Binder design against LolD

The binder covers a surface of the lipoprotein-releasing system ATP-binding protein LolD formed mostly by helices and loops, with a small contribution from a strand. Leucines, alanines and aromatic rings lie there among charged and polar side chains.

Target sequence: MEHMIETKRLSLHIDSIKGQKQTILKNIYLTIKRGEFVTIMGPSGCGKTSLLYQLSGIEKASTGEIKYKGQSLSEMTDKQLTALRLTEMGFVFQHSHLLKNLNLFDNIITAAYLAKKKPRQELNERAQYLMEKLDIDHLANRYLTEVSGGQLQRAAICRALMNEPDILFADEPTGALNSSTTKEVMNIFSRVHAEGATLLLVTHDPKVALRSEKIMFMNDGEIADSLQLGRYDHSTAEKREMRLNQWLQDLGF

Starting binder, 63 residues: MSKAEKFIEELRNFKELTFEEFVDKFARGLINAYESDEAEELINILEEILKSYIKYQEELRKQ

Computed backbone of the complex, before any changes:
Amino acid sequence: MEHMIETKRLSLHIDSIKGQKQTILKNIYLTIKRGEFVTIMGPSGCGKTSLLYQLSGIEKASTGEIKYKGQSLSEMTDKQLTALRLTEMGFVFQHSHLLKNLNLFDNIITAAYLAKKKPRQELNERAQYLMEKLDIDHLANRYLTEVSGGQLQRAAICRALMNEPDILFADEPTGALNSSTTKEVMNIFSRVHAEGATLLLVTHDPKVALRSEKIMFMNDGEIADSLQLGRYDHSTAEKREMRLNQWLQDLGF
Amino acid sequence: MSKAEKFIEELRNFKELTFEEFVDKFARGLINAYESDEAEELINILEEILKSYIKYQEELRKQ
Repeated sequence: MEHMIETKRLSLHIDSIKGQKQTILKNIYLTIKRGEFVTIMGPSGCGKTSLLYQLSGIEKASTGEIKYKGQSLSEMTDKQLTALRLTEMGFVFQHSHLLKNLNLFDNIITAAYLAKKKPRQELNERAQYLMEKLDIDHLANRYLTEVSGGQLQRAAICRALMNEPDILFADEPTGALNSSTTKEVMNIFSRVHAEGATLLLVTHDPKVALRSEKIMFMNDGEIADSLQLGRYDHSTAEKREMRLNQWLQDLGF
Repeated sequence: MSKAEKFIEELRNFKELTFEEFVDKFARGLINAYESDEAEELINILEEILKSYIKYQEELRKQ
């Protein structure tokens, strides 16, 4: 069994302002295999970001079970969850979460530098390698306001890859980008996946979801259906998109 | 108190945190700050805390 993540009856409730419980996630069953590119798709407010936070241990479930590499997250201490997120997980968000007072290079490397677990030269070489791979090495000394949104997301991907994570989580990673820039960033995610990475991406955009091997459609806190598309291939992208769009139409999306 | 403010309170006491705890709470603080109506203010506070943390870590090296 090569499941990286597995859930059983995963639910999340929160207390509303008026004292009523609001159910955000309802009885979720899912699996993510090692090396798999999975997308959770659905409209705004369907629970997809909350699900990502649950699967990564950022937020606790109300009920149910989440296993990461066979170990239940609920059985981990806060210290163990902290270590898990720092060493085995990478995160890319819609807003890059880069810091305005650091240039791009420093945004990418500062956590690794402060950890003092590797020589600075080794960390510099890795950061430089990642920035060259993602075509932003010439921007190393630039600050957030001096680069495009797509370049910010490339820097955020570099940062997420610094620790060599076993799984990369992406929350609407292209949600603030135009169509052509979205394609460029998604080509990077496709390349990272082709190199063996496990990816979980949440999005409302079918053109983004098109890149994944498995899409799970989420509505009102539930997974309504899933679609297996197989590995992405540019040569068949139009037929793949037609299949995806028909599936979404059948779900009423 | 918002979730971001709770993380900020813990981060202000960074001398009580291991490095791993600081980095994790800082990242979670940013996540929650971006979801807040007061995002700009909260992010500025987080950046000032980081500046202080870096200075603190450099002073520890000298001991």

The binder's second helix makes most of the contacts, flanked by its first and third. All structures and outcomes here are computed rather than measured, with each mutation's effect inferred from how a predictive model rates the interface. Each variant is built from and compared with the working design, the best one so far.

1. E47→I, in the binder's third helix, is predicted to impair binding. The glutamate lies against target L99 and K100 and hydrogen-bonds to N101 and the backbone of K100 and N101. With isoleucine, the binder cannot be placed reliably, so its contacts are unknown. A side chain that branches close to the backbone may fit this target loop poorly. E47 stays.

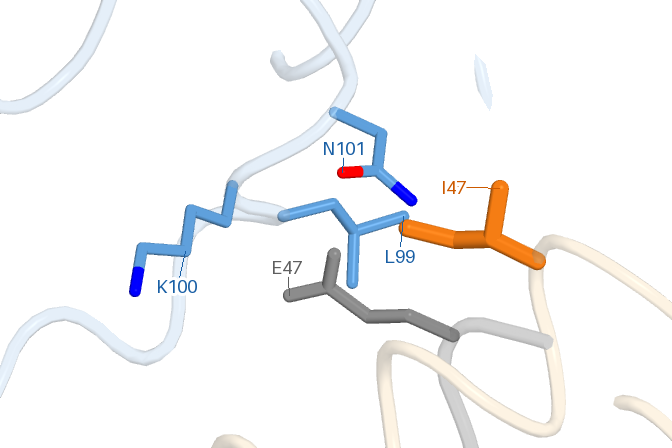
E47→I beside target L99, K100 and N101, with the old side chain gray, the new one orange and target residues blue. Only one of the repeated predictions is pictured each time, with dashes for its possible hydrogen bonds; the text follows the consensus of the predictions, so the two can differ.

2. R61→P, in the binder's C-terminal tail, ranks better and enters the working design. The arginine sits near target K116 and R120, which share its positive charge, whereas proline makes no lasting contact. The benefit probably comes from removing repulsion.

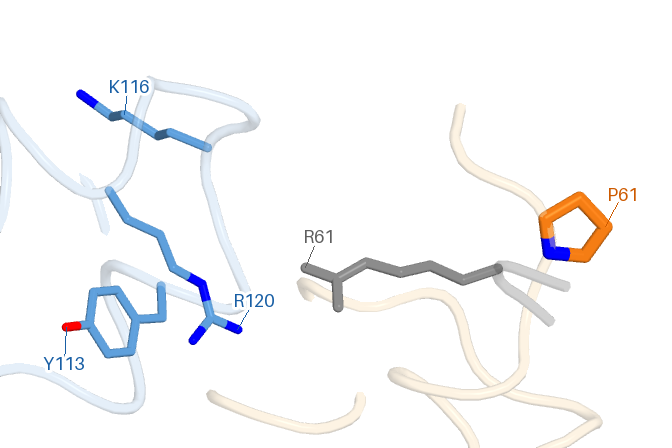
R61→P with target Y113, K116 and R120.

3. A27→F, midway along the second helix, has a large negative predicted effect. The alanine has no consistent contact with the target, and the variant yields no trustworthy complex. Because the binder's neighbouring F26 and R28 both touch the target, there may be too little room here for a ring. Alanine is retained.

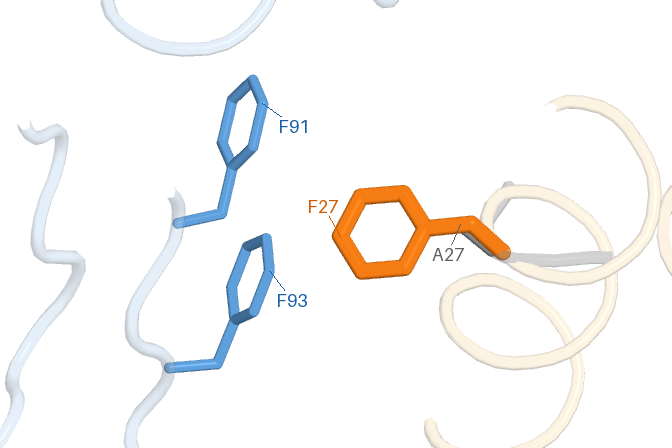
A27→F near target F91 and F93.

4. F19→L, at the start of the second helix, ranks worse and is dropped. Phenylalanine rests against target L114 and A115, which leucine only grazes. Elsewhere, binder V23 gains contact with target L114, while binder I31 loses target I58. Leucine seems to give up the ring's packing without enough in return.

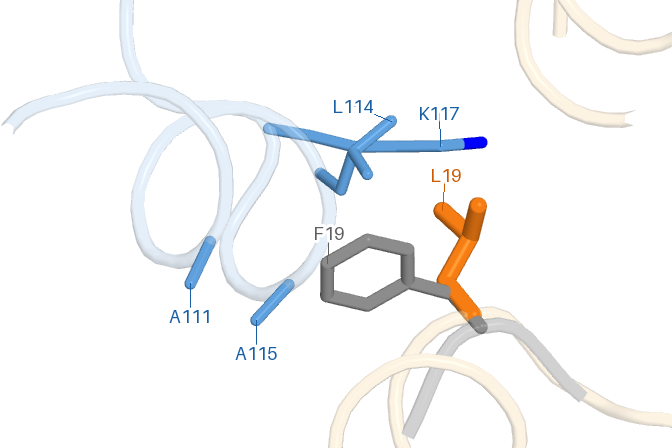
F19→L with target A111, L114, A115 and K117.

5. With Y53→Q in the binder's third helix, predicted binding is much weaker. The tyrosine covers target L114, and the variant has no dependable modelled placement. Polar, flexible glutamine is probably a poor substitute for a ring against leucine, though an effect on the binder's own fold is also possible. The tyrosine stays.

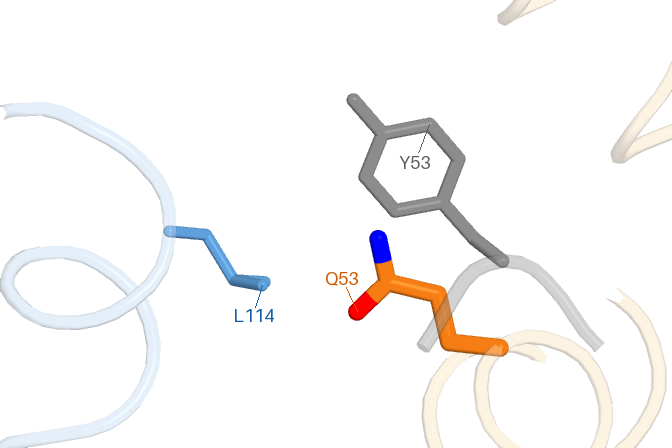
Binder Y53→Q beside target L114, with the variant laid onto the earlier design's pose.

6. N32→F, in the second helix, ranks far better. Asparagine makes no persistent contact, but phenylalanine reaches the target's Y53, I58 and E59, and binder R28 now also leans against target R85. The ring likely buries a largely nonpolar patch, extending the area covered by binder I31. The working design now carries F32 and P61.

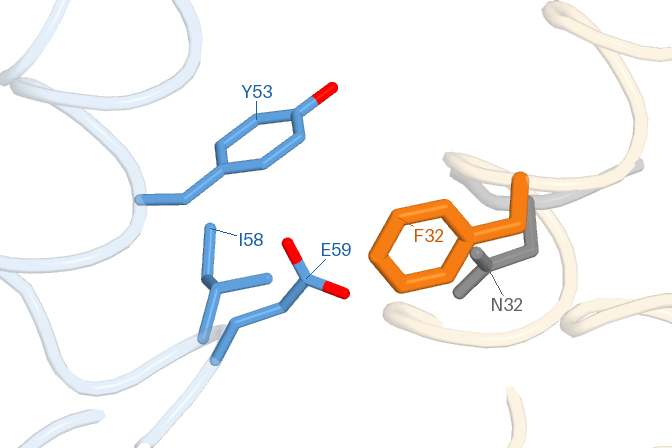
N32→F with target Y53, I58 and E59.

7. The predicted effect of E20→F, early in the second helix, is negative. Glutamate touches target L86 and forms a salt bridge with K117, while phenylalanine keeps only the L86 contact. The ring apparently sacrifices a charge pair without adding packing to pay for it. E20 remains.

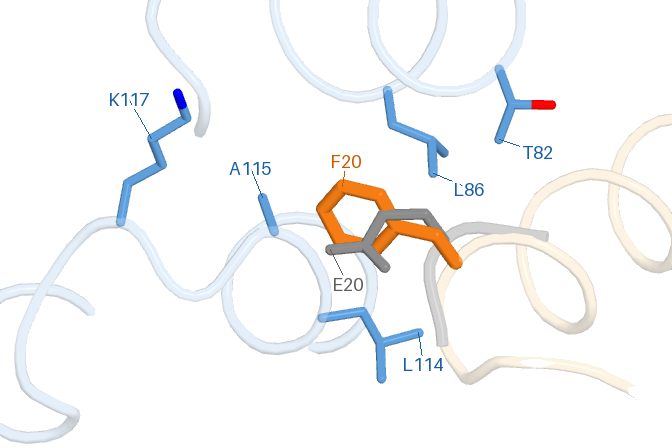
E20→F among target T82, L86, L114, A115 and K117.

8. F19→P is predicted to improve binding and is carried forward. This position's contacts shift from target L114 and A115 to A115 and K116. Binder V23 picks up target A111 and A115, and binder D24 picks up target L86, although binder E47 no longer nestles against target K100. Proline generally suits the first turn of a helix, and its compact ring may let this one settle closer to the target in a way leucine does not.

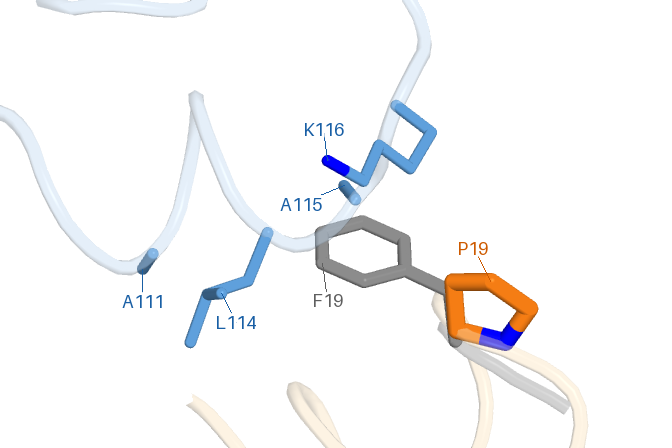
F19→P with target A111, L114, A115 and K116.

9. I31→V, in the second helix, leaves predicted binding essentially unchanged. Isoleucine sits among target Y53, I58, F93 and H97, and valine, one carbon smaller, keeps all but I58. That loss may matter little because binder F32 also covers I58. The working design keeps I31.

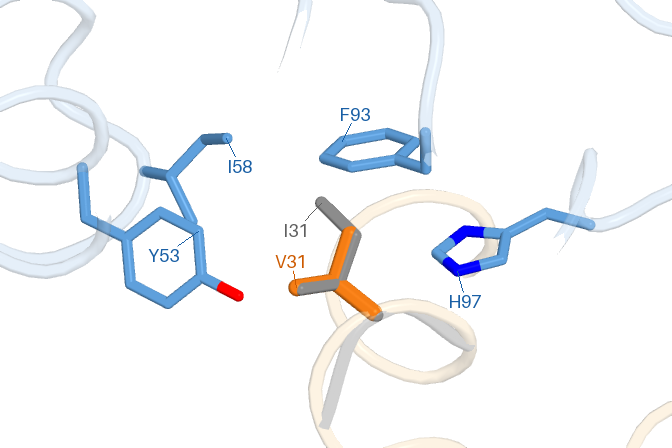
I31→V among target Y53, I58, F93 and H97.

10. E35→R, late in the second helix, ranks about the same and is not adopted. Glutamate both hydrogen-bonds to target Y53 and lies against it, while arginine retains only the packing. Neither the hydrogen bond nor the negative charge appears essential.

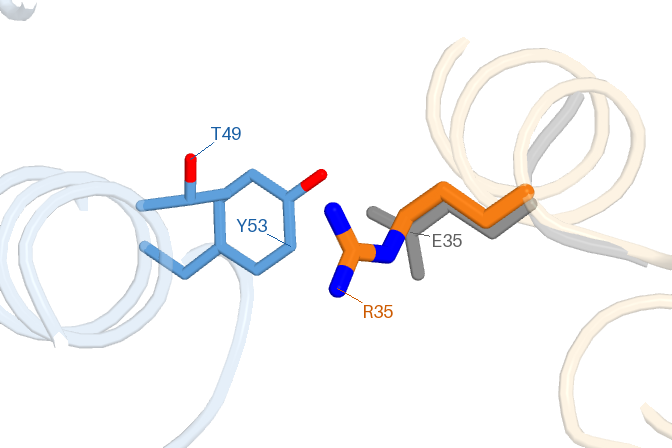
E35→R near target T49 and Y53.

11. L30→M, also in the second helix, has a neutral predicted effect. Both side chains contact target H97 and L99, which suggests that either medium-sized hydrophobic residue can fill this space. Leucine stays.

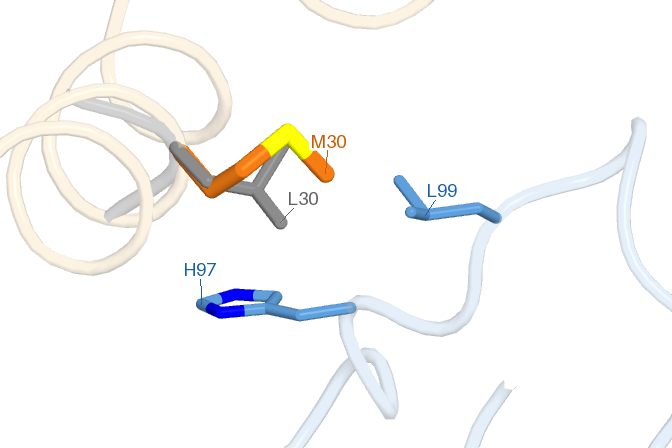
L30→M with target H97 and L99.

12. E47→M makes no appreciable difference to the ranking, so E47 is kept. The glutamate's hydrogen bonds to the target loop disappear, but methionine lies along L99, K100 and N101. Packing by a long, flexible chain may make up for those bonds where branched isoleucine cannot. The comparison is imperfect, since isoleucine is tested only in the starting design.

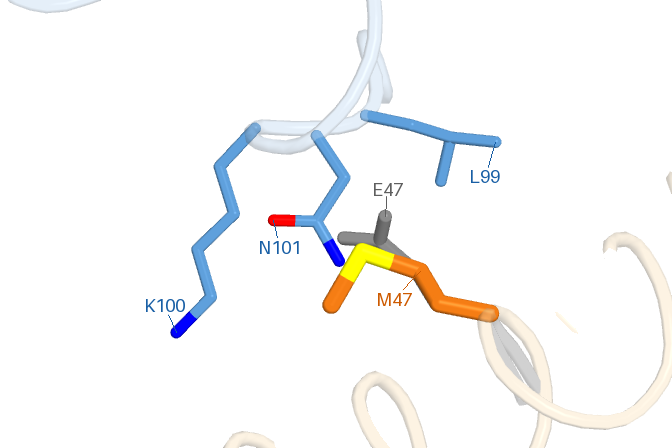
E47→M beside target L99, K100 and N101.

13. Predicted binding holds steady with R12→K, in the first helix. Neither residue engages the target consistently, and the positive charge is preserved, so the variant says little about the interface. R12 remains.

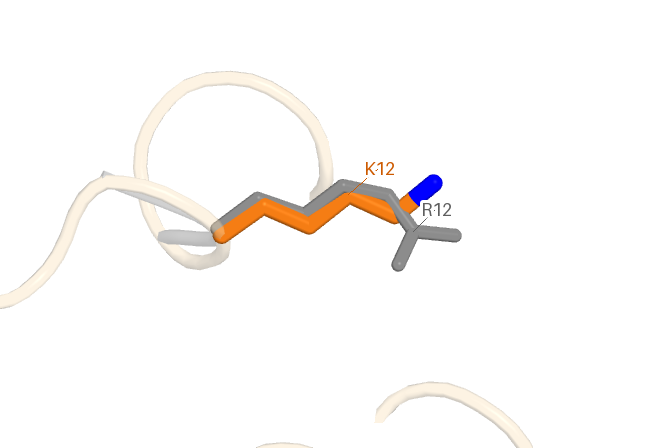
R12→K, with no target residue close enough to be drawn.

14. N44→Q, in the third helix, ranks about level with the working design and is set aside. The asparagine's hydrogen bond to target K100 is lost, and glutamine finds no stable partner on the target. Binder E47 also loses its hydrogen bonds to target N101. These polar contacts seem to contribute little, perhaps because water can replace them.

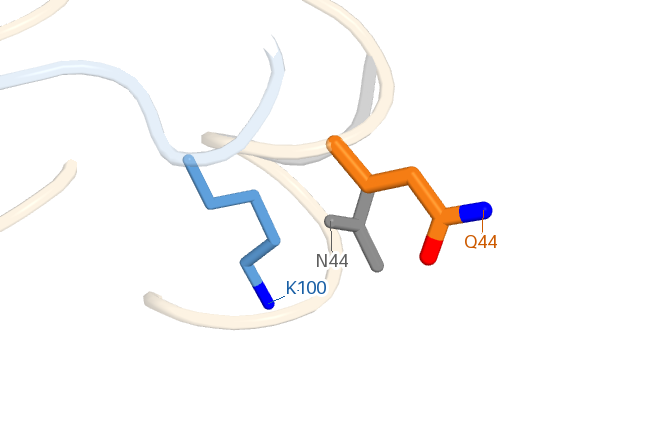
N44→Q near target K100.

15. E20→Y is predicted neither to improve nor to impair binding. Glutamate contacts target L86 and K117, forming a salt bridge with the latter. Tyrosine loses the bridge but spreads across target A83, L86, T87, A115 and K117, while binder V23 loses target A115. This broader packing may supply the compensation that phenylalanine lacks, although only the tyrosine variant includes P19. E20 is retained.

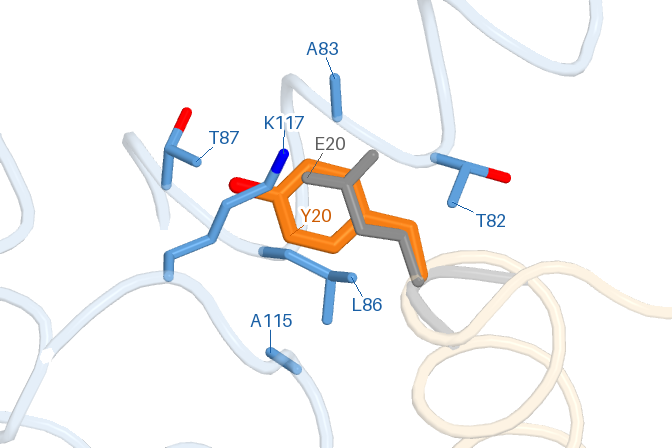
E20→Y among target T82, A83, L86, T87, A115 and K117.

The best design overall combines F19→P, N32→F and R61→P. It ranks far better than the start, and its interface is predicted with confidence.

Final sequence: MSKAEKFIEELRNFKELTPEEFVDKFARGLIFAYESDEAEELINILEEILKSYIKYQEELPKQ

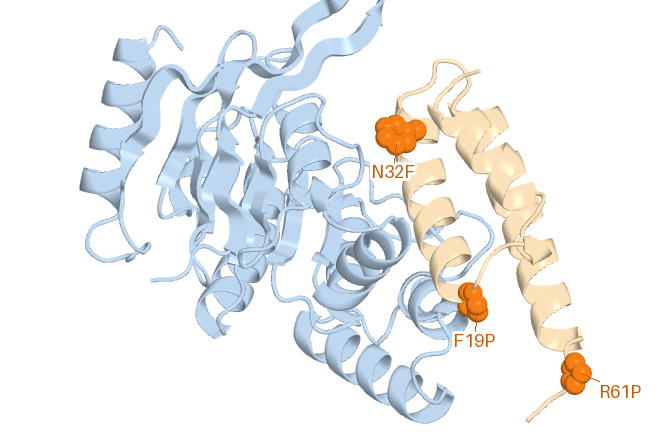
The whole final complex, with the target pale blue, the binder pale orange and the side chains that differ from the start as orange spheres.

Against this target, the predictions favor a second helix with extensive nonpolar contact. The clearest gain is an aromatic ring at binder position 32 against target Y53, I58 and E59, with isoleucine or valine at 31 and leucine or methionine at 30. At the helix's start, they favor proline at 19, with binder V23 against target L86, A111, L114 and A115. They also favor keeping the small alanine at 27 and the binder's Y53 over target L114. Binder K3, V23, D24, F26, R28, Y34 and I54 all contact the target, but no variant tests them.

Several polar contacts look exchangeable: binder position 20 accepts glutamate or tyrosine, 35 glutamate or arginine, 44 asparagine or glutamine, and 47 glutamate or methionine, each tested singly. The predictions argue most strongly against a bulky ring at binder position 27 and glutamine at 53. They also disfavor leucine at 19, phenylalanine at 20, isoleucine at 47 and, by inference, a positive charge at 61 facing target K116 and R120.